Nanobody swaps against dynein light chain roadblock-type 2

Target, dynein light chain roadblock-type 2 from Cyprinodon: MDGVEETLKRIESNASVAGTIVLNSEGVPIRSSFDSGTSSRYGREVSEITALARSAVRDLDPQNDLQLLCIRFNKREIIIGAENNCLLIVFKNLPE

Starting nanobody: QVQLVESGGGSAQPGGSLRLSCAVSGSNFRVNSMGWFRQAPGKQRELVARIFSATGYINYADSVKGRFTISRDNGWNTVYLQSNSLKPEDSAVYYCNVVLQLGEGYPGDQYWGQGTQVTVSS

Predicted structure:
Amino acid sequence: MDGVEETLKRIESNASVAGTIVLNSEGVPIRSSFDSGTSSRYGREVSEITALARSAVRDLDPQNDLQLLCIRFNKREIIIGAENNCLLIVFKNLPE
Amino acid sequence: QVQLVESGGGSAQPGGSLRLSCAVSGSNFRVNSMGWFRQAPGKQRELVARIFSATGYINYADSVKGRFTISRDNGWNTVYLQSNSLKPEDSAVYYCNVVLQLGEGYPGDQYWGQGTQVTVSS
């Protein structure tokens, strides 16, 4: 979709963004900066973590849904958000 | 650790061309992505073009699409920027950027070159 591509261009224009993956509603990678094997592995792992986080959010507030999940480690960050019925995964290298 | 050395900058007339090169040196490295960013005086550093090694996907800034072409050698040791149809607004310091892989396919640290000046006369 043009909206997803425009969003990715803006995200990828940031030097701290090392790559992106777009998952469809079934958790299948449909666009990726990475090879297919890496994309499938990340897609599976992110889908599992996101499902648990979504469940936790709905347990706390049944009228709401997970909007954003951020995982930060060792000066790196993985941001997972919803965009047009897709999951958008952004891999960032944080500045010191 | 890697070192990045840019070359190929200089002066050009409007409508002219320059070819920038960035040599990446070091031991036991694999590239996740390579690219070019630029910074004009008083402005923030902005993307020009970026290529991802796993897929060959290329992201160009809208301002250079159709005029600039990013490429690389087969070994991912050198990245190039062929800059055609140059305009005065393309004048800037151009920086090479490399992101290495950390392990199998995972993005690692990023590195920058020292910059090379491109000046397009007005």

The site spans target helices (Lys9, Glu12, Thr38, Arg41, Tyr42), strands (Ala18, Arg31, Phe73, Arg76, Ile78, Phe91) and adjoining loops. The binder's CDR2 lies around target Glu12, and its CDR3 reaches target Arg76.

All structures and binding effects here are a model's estimates, not measurements. Numbering is sequential along each chain, and residues not marked as the target's are the binder's. Each mutant is built on and compared with the template, the best design so far.

1. Is R50L/L102D/E104D/Q110V worse at binding than the template? Arg50 in CDR2 hydrogen-bonds to the backbone of target Glu12 and Val17; the other three, in CDR3, only graze the target. Prediction: yes, much worse, with no reliable binding arrangement. Leucine's side chain cannot donate hydrogen bonds, a plausible cause, though four swaps share the blame.

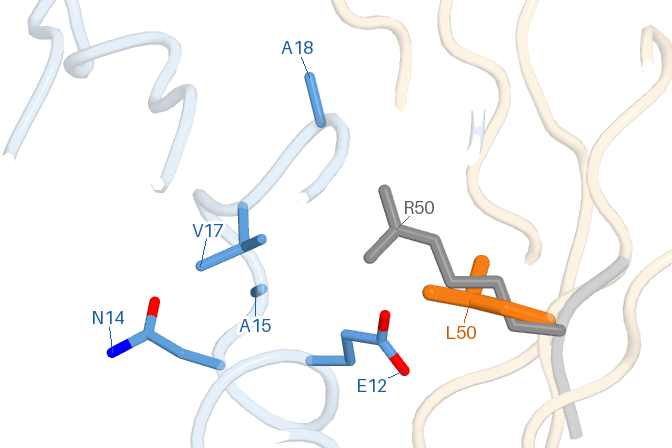
R50L near target Glu12 and Val17, with the old side chain gray, the new one orange and target residues blue. In every panel, a dashed line is a polar contact in that particular model; the text goes by what most predictions agree on, which may be fewer bonds.

2. Is P107L/D109E neutral for binding? In CDR3, Pro107 rests on target Ala18 and Phe34 and makes a backbone hydrogen bond to target Arg76, with which Asp109 forms a salt bridge. Prediction: yes, about neutral, and the template stays. Leu107 keeps the backbone bond and leans on target Arg76, while the longer Glu109 loses the salt bridge. New packing, including Val99 on target Ala18, may compensate.

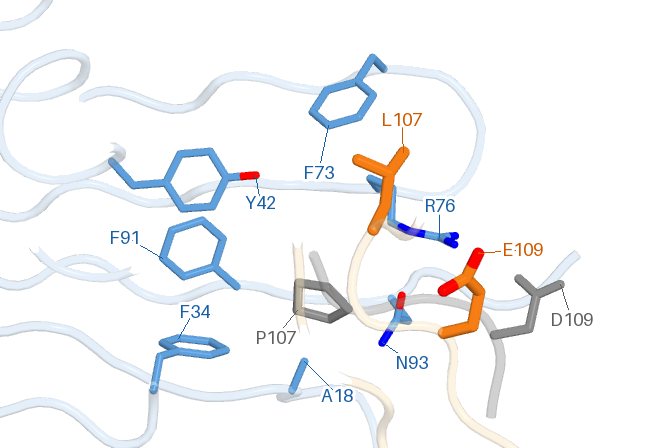
P107L/D109E with target Ala18, Phe34 and Arg76.

3. What happens to binding with R50Q/Y106H? Arg50 bonds to target backbone, and Tyr106 in CDR3 nestles against target Tyr42, Phe73, Arg76 and Phe91. Prediction: binding probably deteriorates sharply, and the model cannot place the binder with confidence. Glutamine has less reach than arginine, and histidine offers this largely aromatic patch a smaller, more polar ring. Either could be responsible.

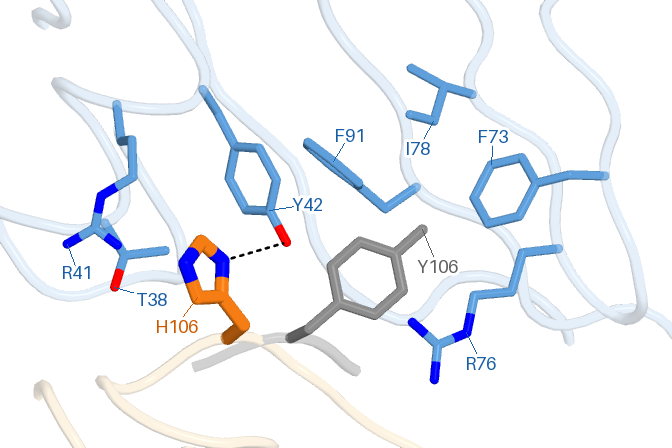
Y106H among target Tyr42, Phe73, Arg76 and Phe91.

4. Weaker or stronger: the binder with A54V/Y106L? Ala54 in CDR2 sits against target Phe34 and Asp35, and Tyr106 covers the aromatic patch. Prediction: far weaker, without a dependable docking position. Branched valine may crowd the target loop, or leucine may be a poor substitute for a flat ring.

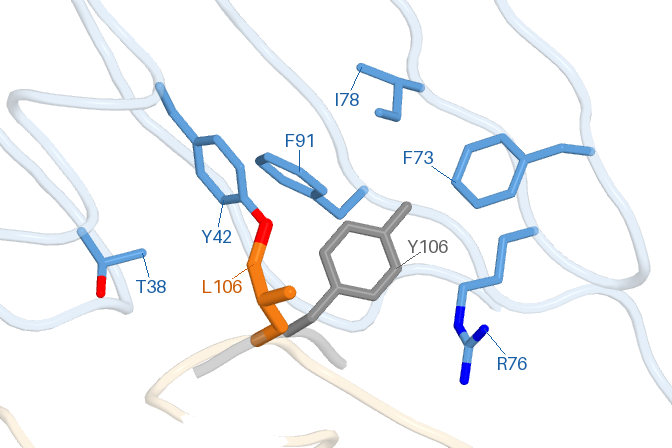
Y106L beside target Tyr42, Phe73 and Phe91.

5. Does L102Y/Y106Q/Q110R bind worse than the template? Tyr106 occupies the aromatic patch, Leu102 skims target Arg76, and Gln110 skims target Ala15, Ser16 and Asn93. Prediction: yes, far worse, and no convincing complex forms. Polar glutamine seems ill suited to the patch, although the other swaps may contribute.

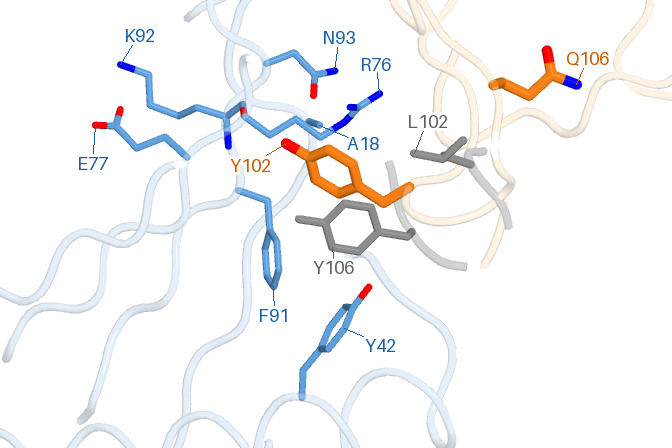
L102Y/Y106Q overlaid on the template's pose, near target Tyr42, Arg76 and Phe91.

6. Is A54L/N59Y a neutral change? Ala54 contacts target Phe34 and Asp35, while Asn59, also in CDR2, brushes target Lys9, Glu12 and Ser13. Prediction: no, it is strongly detrimental, leaving the binder's placement uncertain. Both mutants that enlarge Ala54 fare badly, suggesting limited room, but neither tests that swap alone.

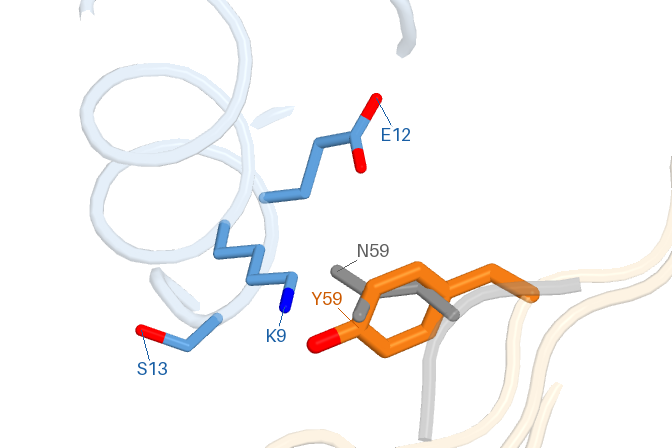
N59Y next to target Lys9, Glu12 and Ser13.

7. How does binding respond to Y57R/Q110M? Tyr57 in CDR2 hydrogen-bonds to target Glu12 and Arg31 and lies against the latter; Gln110 makes only glancing contact. Prediction: binding probably improves, and this mutant becomes the template. Arg57 forms a salt bridge with target Glu12, though it also sits near the like charge of target Arg31. Met110 settles on target Ala18 and Asn93. Charge pairing, added nonpolar contact or both could explain the gain.

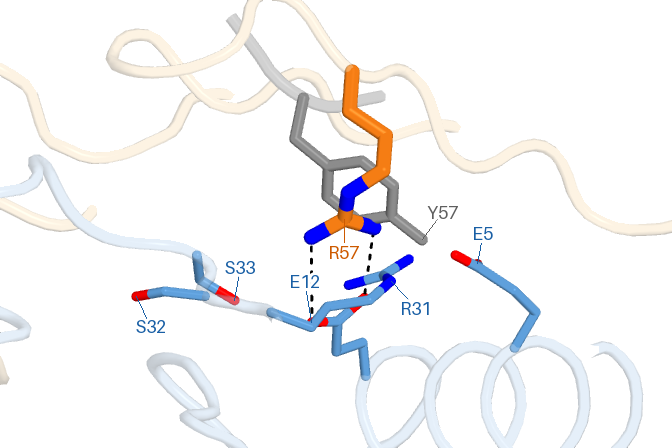
Y57R with target Glu12 and Arg31.

8. Weaker or stronger with F52V/Y106R/P107K? Phe52 in CDR2 presses on target Glu12 and Ser33, Tyr106 on target Phe73 and Arg76, and Pro107 on target Tyr42. Prediction: much weaker, with no trustworthy fit. Valine offers less packing surface, and the new positive charges may be unwelcome among aromatic rings and near target Arg76.

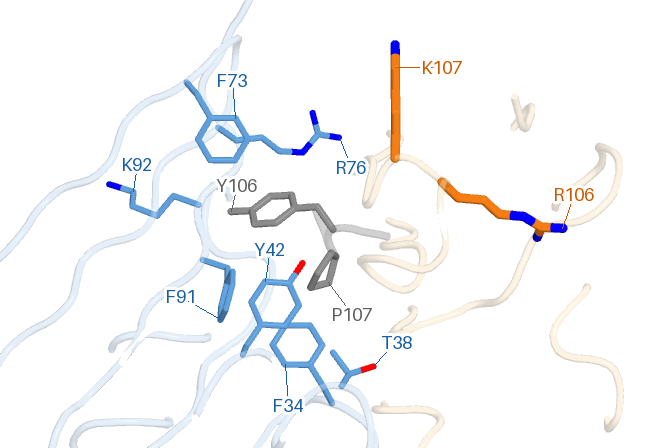
Y106R/P107K overlaid on the template's pose, near target Tyr42, Phe73 and Arg76.

9. Is N59Y/G105E/Y106S/D109S a poorer binder than the template? Asn59 bonds to the backbone of target Lys9, and Gly105 has no lasting contact. Tyr106 touches target Phe73 and Arg76, and Asp109 pairs with that arginine. Prediction: yes, it is worse. Tyr59 retains only packing on target Lys9, Glu105 and Ser106 find no stable partner, and Ser109 trades a salt bridge for a hydrogen bond. Arg57 loses its salt bridge too, so the cost is probably spread around.

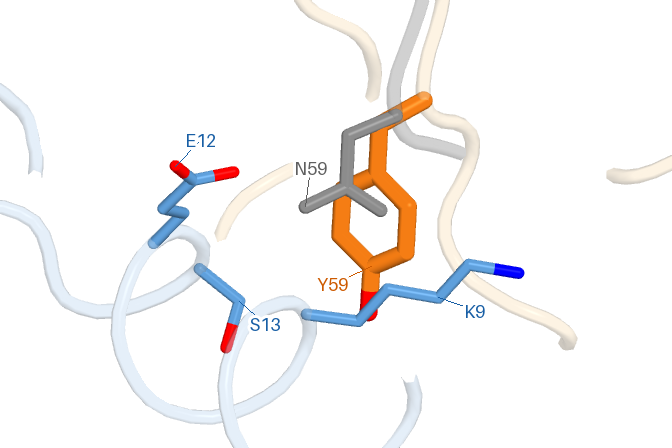
N59Y alongside target Lys9, Glu12 and Ser13.

10. Does T55R/E104G/Y106W leave binding unchanged? Thr55 in CDR2 grazes target Ser32, Glu104 has no regular partner, and Tyr106 lies on target Phe73 and Arg76. Prediction: no, it is beneficial, and all three swaps enter the template. Trp106 extends its packing to target Ile78 and Phe91, while Arg55 and Gly104 make no persistent contact. The broader ring is the likeliest reason, though glycine may also help the loop settle.

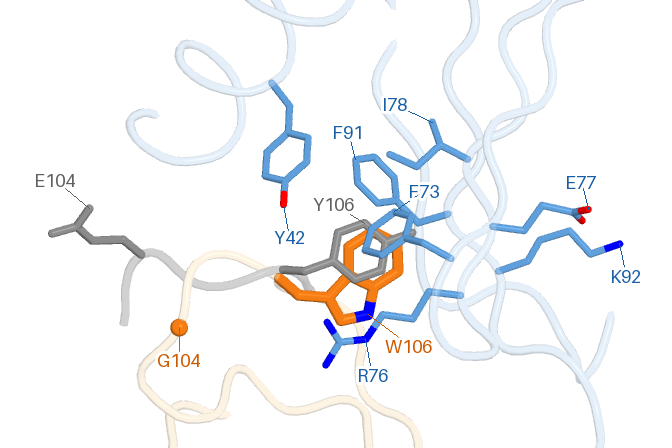
Y106W/E104G near target Phe73, Arg76, Ile78 and Phe91.

11. What does V99W/W106M/M110F do to binding? In CDR3, Val99 touches target Ala18 and Trp106 fills the patch. Met110 lies along target Ser16, Val17, Ala18 and Asn93, with a backbone bond to the last. Prediction: binding probably deteriorates greatly, and no clear docking position emerges. Two bulky rings may overcrowd the area around target Ala18, just as position 106 loses its own ring.

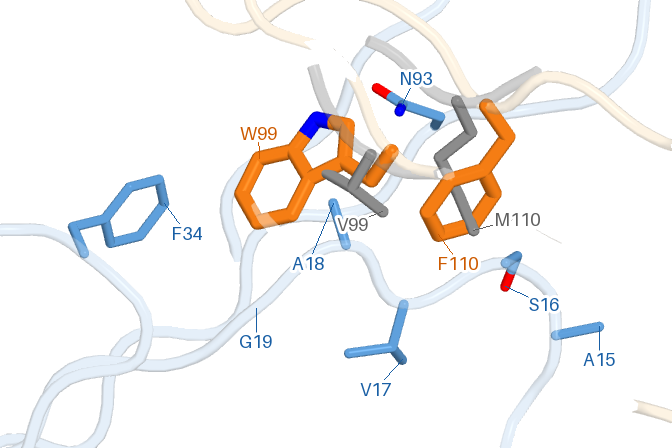
M110F/V99W around target Ser16, Ala18 and Asn93.

12. Weaker or stronger: the R50P/F52L mutant? Arg50 bonds to the backbone of target Glu12, Val17 and Ala18, and Phe52 rests on target Glu12 and Ser33. Prediction: far weaker, with the complex left in doubt. Proline cannot supply those bonds and may distort the binder's strand. Every mutant replacing Arg50 does badly, though always with other swaps present.

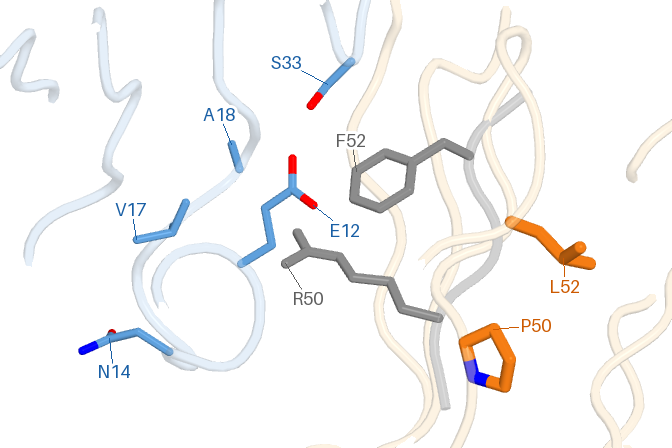
R50P/F52L overlaid on the template's pose, by target Glu12, Val17 and Ser33.

13. Is S33A/R55T/L100V/L102F worse at binding than the template? The binder's Ser33, in CDR1, just reaches target Ala18; Arg55, Leu100 and Leu102 have no consistent contact. Prediction: no, it is better, and it becomes the template. The restored Thr55 grazes target Ser32, and the other new residues hold no contact, so direct interactions do not explain the gain. Subtle loop reshaping might, since Asn59 now hydrogen-bonds to target Glu12 and Gln101 to target Thr38.

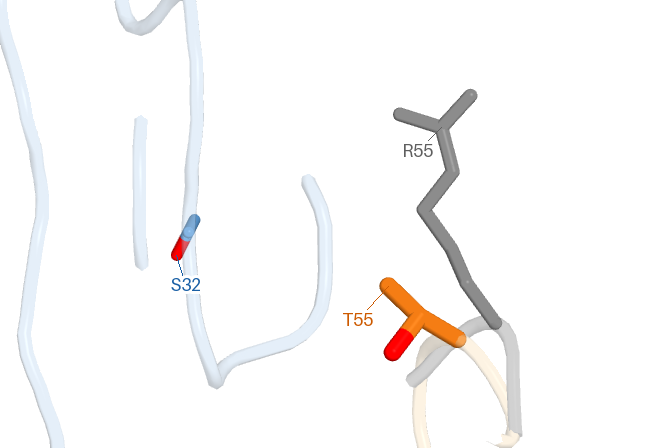
R55T beside target Ser32.

14. Is R57Y/W106F neutral? Arg57 pairs with target Glu12 and bonds to target Ser33, close to target Arg31. Trp106 contacts target Tyr42, Phe73, Arg76, Ile78 and Phe91. Prediction: yes, roughly neutral, so the template is kept. Tyr57 makes only light contact, while Phe106 holds the whole patch except target Tyr42. A smaller aromatic ring apparently serves here, and the salt bridge at 57 looks dispensable, perhaps because removing it also relieves repulsion from target Arg31.

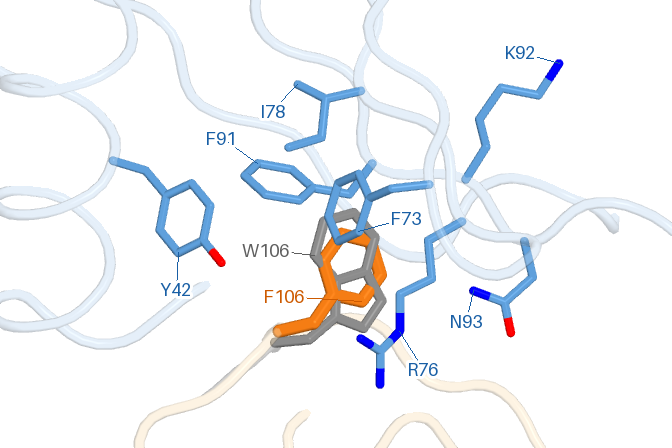
W106F among target Tyr42, Phe73, Ile78 and Phe91.

15. What becomes of binding with T55S/R57P/P107Y? Thr55 brushes target Ser32, Arg57 pairs with target Glu12, and Pro107 tucks against target Phe34, Thr38, Tyr42 and Phe91. Prediction: binding probably drops steeply. Ser55 stays peripheral, Pro57 loses hold of the target, and Tyr107 merely skims target Phe34 and Tyr42. Tyrosine may not fit the compact proline's niche, and proline at 57 may distort CDR2.

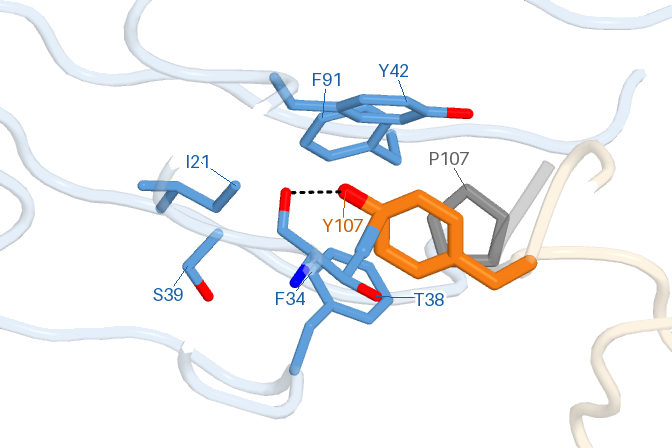
P107Y near target Phe34, Thr38, Tyr42 and Phe91.

16. Weaker or stronger with Q101Y/W106Q? Gln101 in CDR3 hydrogen-bonds to target Thr38, and Trp106 spans the aromatic patch. Prediction: much weaker. Tyr101 gains packing on target Phe34, Asp35 and Thr38, but Gln106 makes only a backbone bond to target Tyr42, and Pro107 slips off target Phe34 and Thr38. The new contacts seemingly cannot make up for vacating the patch.

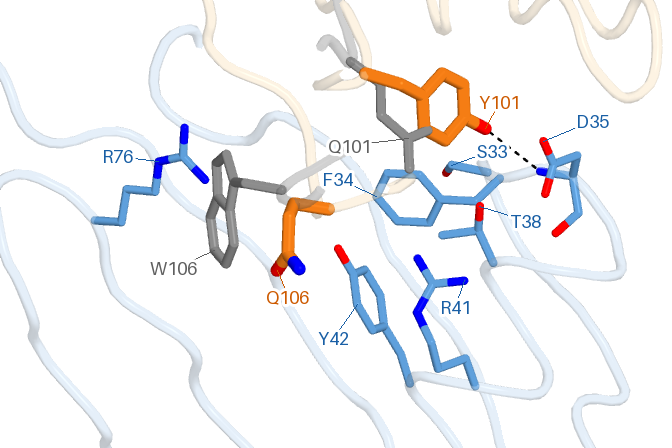
W106Q/Q101Y with target Phe34, Asp35, Thr38 and Tyr42.

17. Does N59W/W106M bind less well than the template? Asn59 hydrogen-bonds to target Glu12, and Trp106 covers the patch. Prediction: yes, it is worse. Met106 reaches the same target residues, and Trp59 lies along target Lys9, Glu12 and Ser13, but Arg50 and Phe52 lose contacts with target Glu12. The bulky Trp59 may unsettle its neighbors, or flexible methionine may pack less well than a ring.

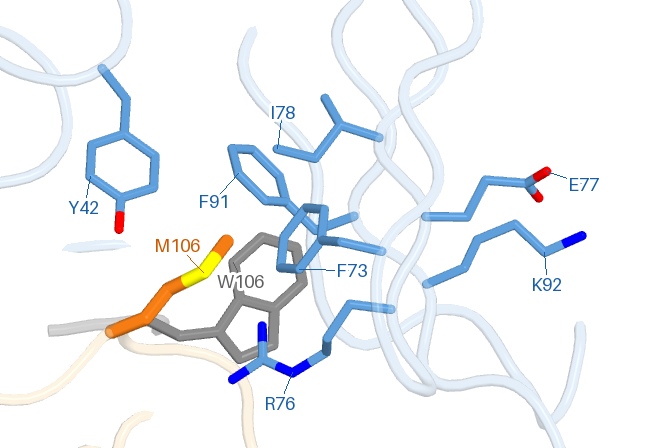
W106M among target Tyr42, Phe73, Ile78 and Phe91.

18. Is G105K/P107L neutral for binding? Gly105 makes a backbone hydrogen bond to target Arg41, and Pro107 sits against target Phe34, Thr38, Tyr42 and Phe91. Prediction: no, it is highly detrimental. Lys105 loses the bond, Leu107 shifts toward target Phe73 and Arg76, and Gln101 lets go of target Thr38. Since P107L was tolerated in mutant 2, the cause may be lysine near the positive target Arg41, or a loop that now depends more on its glycine and proline.

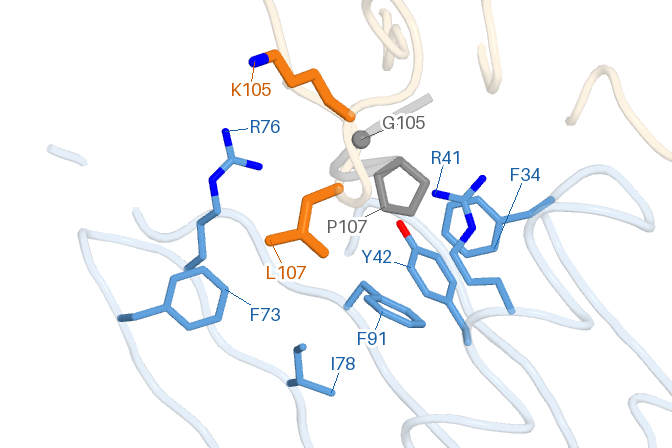
G105K/P107L near target Arg41, Tyr42, Phe73 and Arg76.

The best design overall is mutant 13, carrying S33A/Y57R/L100V/L102F/E104G/Y106W/Q110M relative to the start. It is predicted to bind far better than the starting nanobody, with a confidently modelled interface.

Final sequence: QVQLVESGGGSAQPGGSLRLSCAVSGSNFRVNAMGWFRQAPGKQRELVARIFSATGRINYADSVKGRFTISRDNGWNTVYLQSNSLKPEDSAVYYCNVVVQFGGGWPGDMYWGQGTQVTVSS

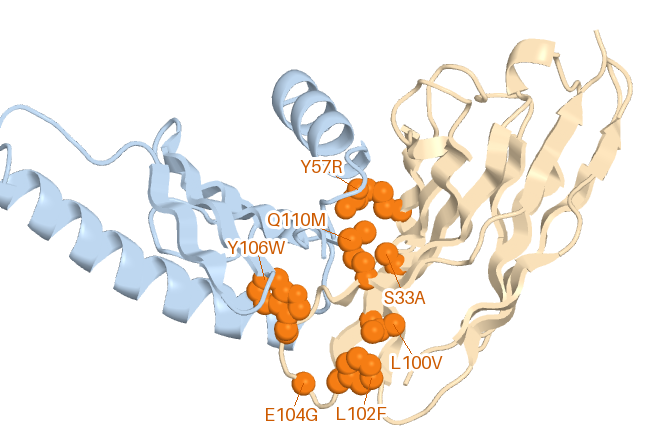
The whole final complex, with the target pale blue, the binder pale orange and side chains that differ from the start shown as orange spheres.

What does this target want from a binder? The predictions favor a hydrophobic aromatic ring at 106, tryptophan or perhaps phenylalanine, on the patch formed by target Tyr42, Phe73, Arg76, Ile78 and Phe91. Around it, they favor compact Pro107, glycines at 104 and 105 whose backbone bonds to target Arg41, and Asp109 facing target Arg76, although that salt bridge can be lost without evident cost. Moderately sized, nonpolar Val99 and Met110 suit the surface around target Ala18.

In CDR2, they favor Arg50 as a long hydrogen-bond donor to target backbone, aromatic Phe52, small Ala54 and polar Asn59. Position 57 appears to accept arginine or tyrosine. Framework residues Phe37, Leu47 and Trp112 add packing on target Ser13 and Ala15.

The predictions discourage replacing Arg50, putting polar or non-aromatic side chains at 106, adding bulk at 54, 59 or around target Ala18, introducing proline into CDR2, and placing positive charge at 105 to 107. Every mutant combines swaps, so each of these preferences remains an inference.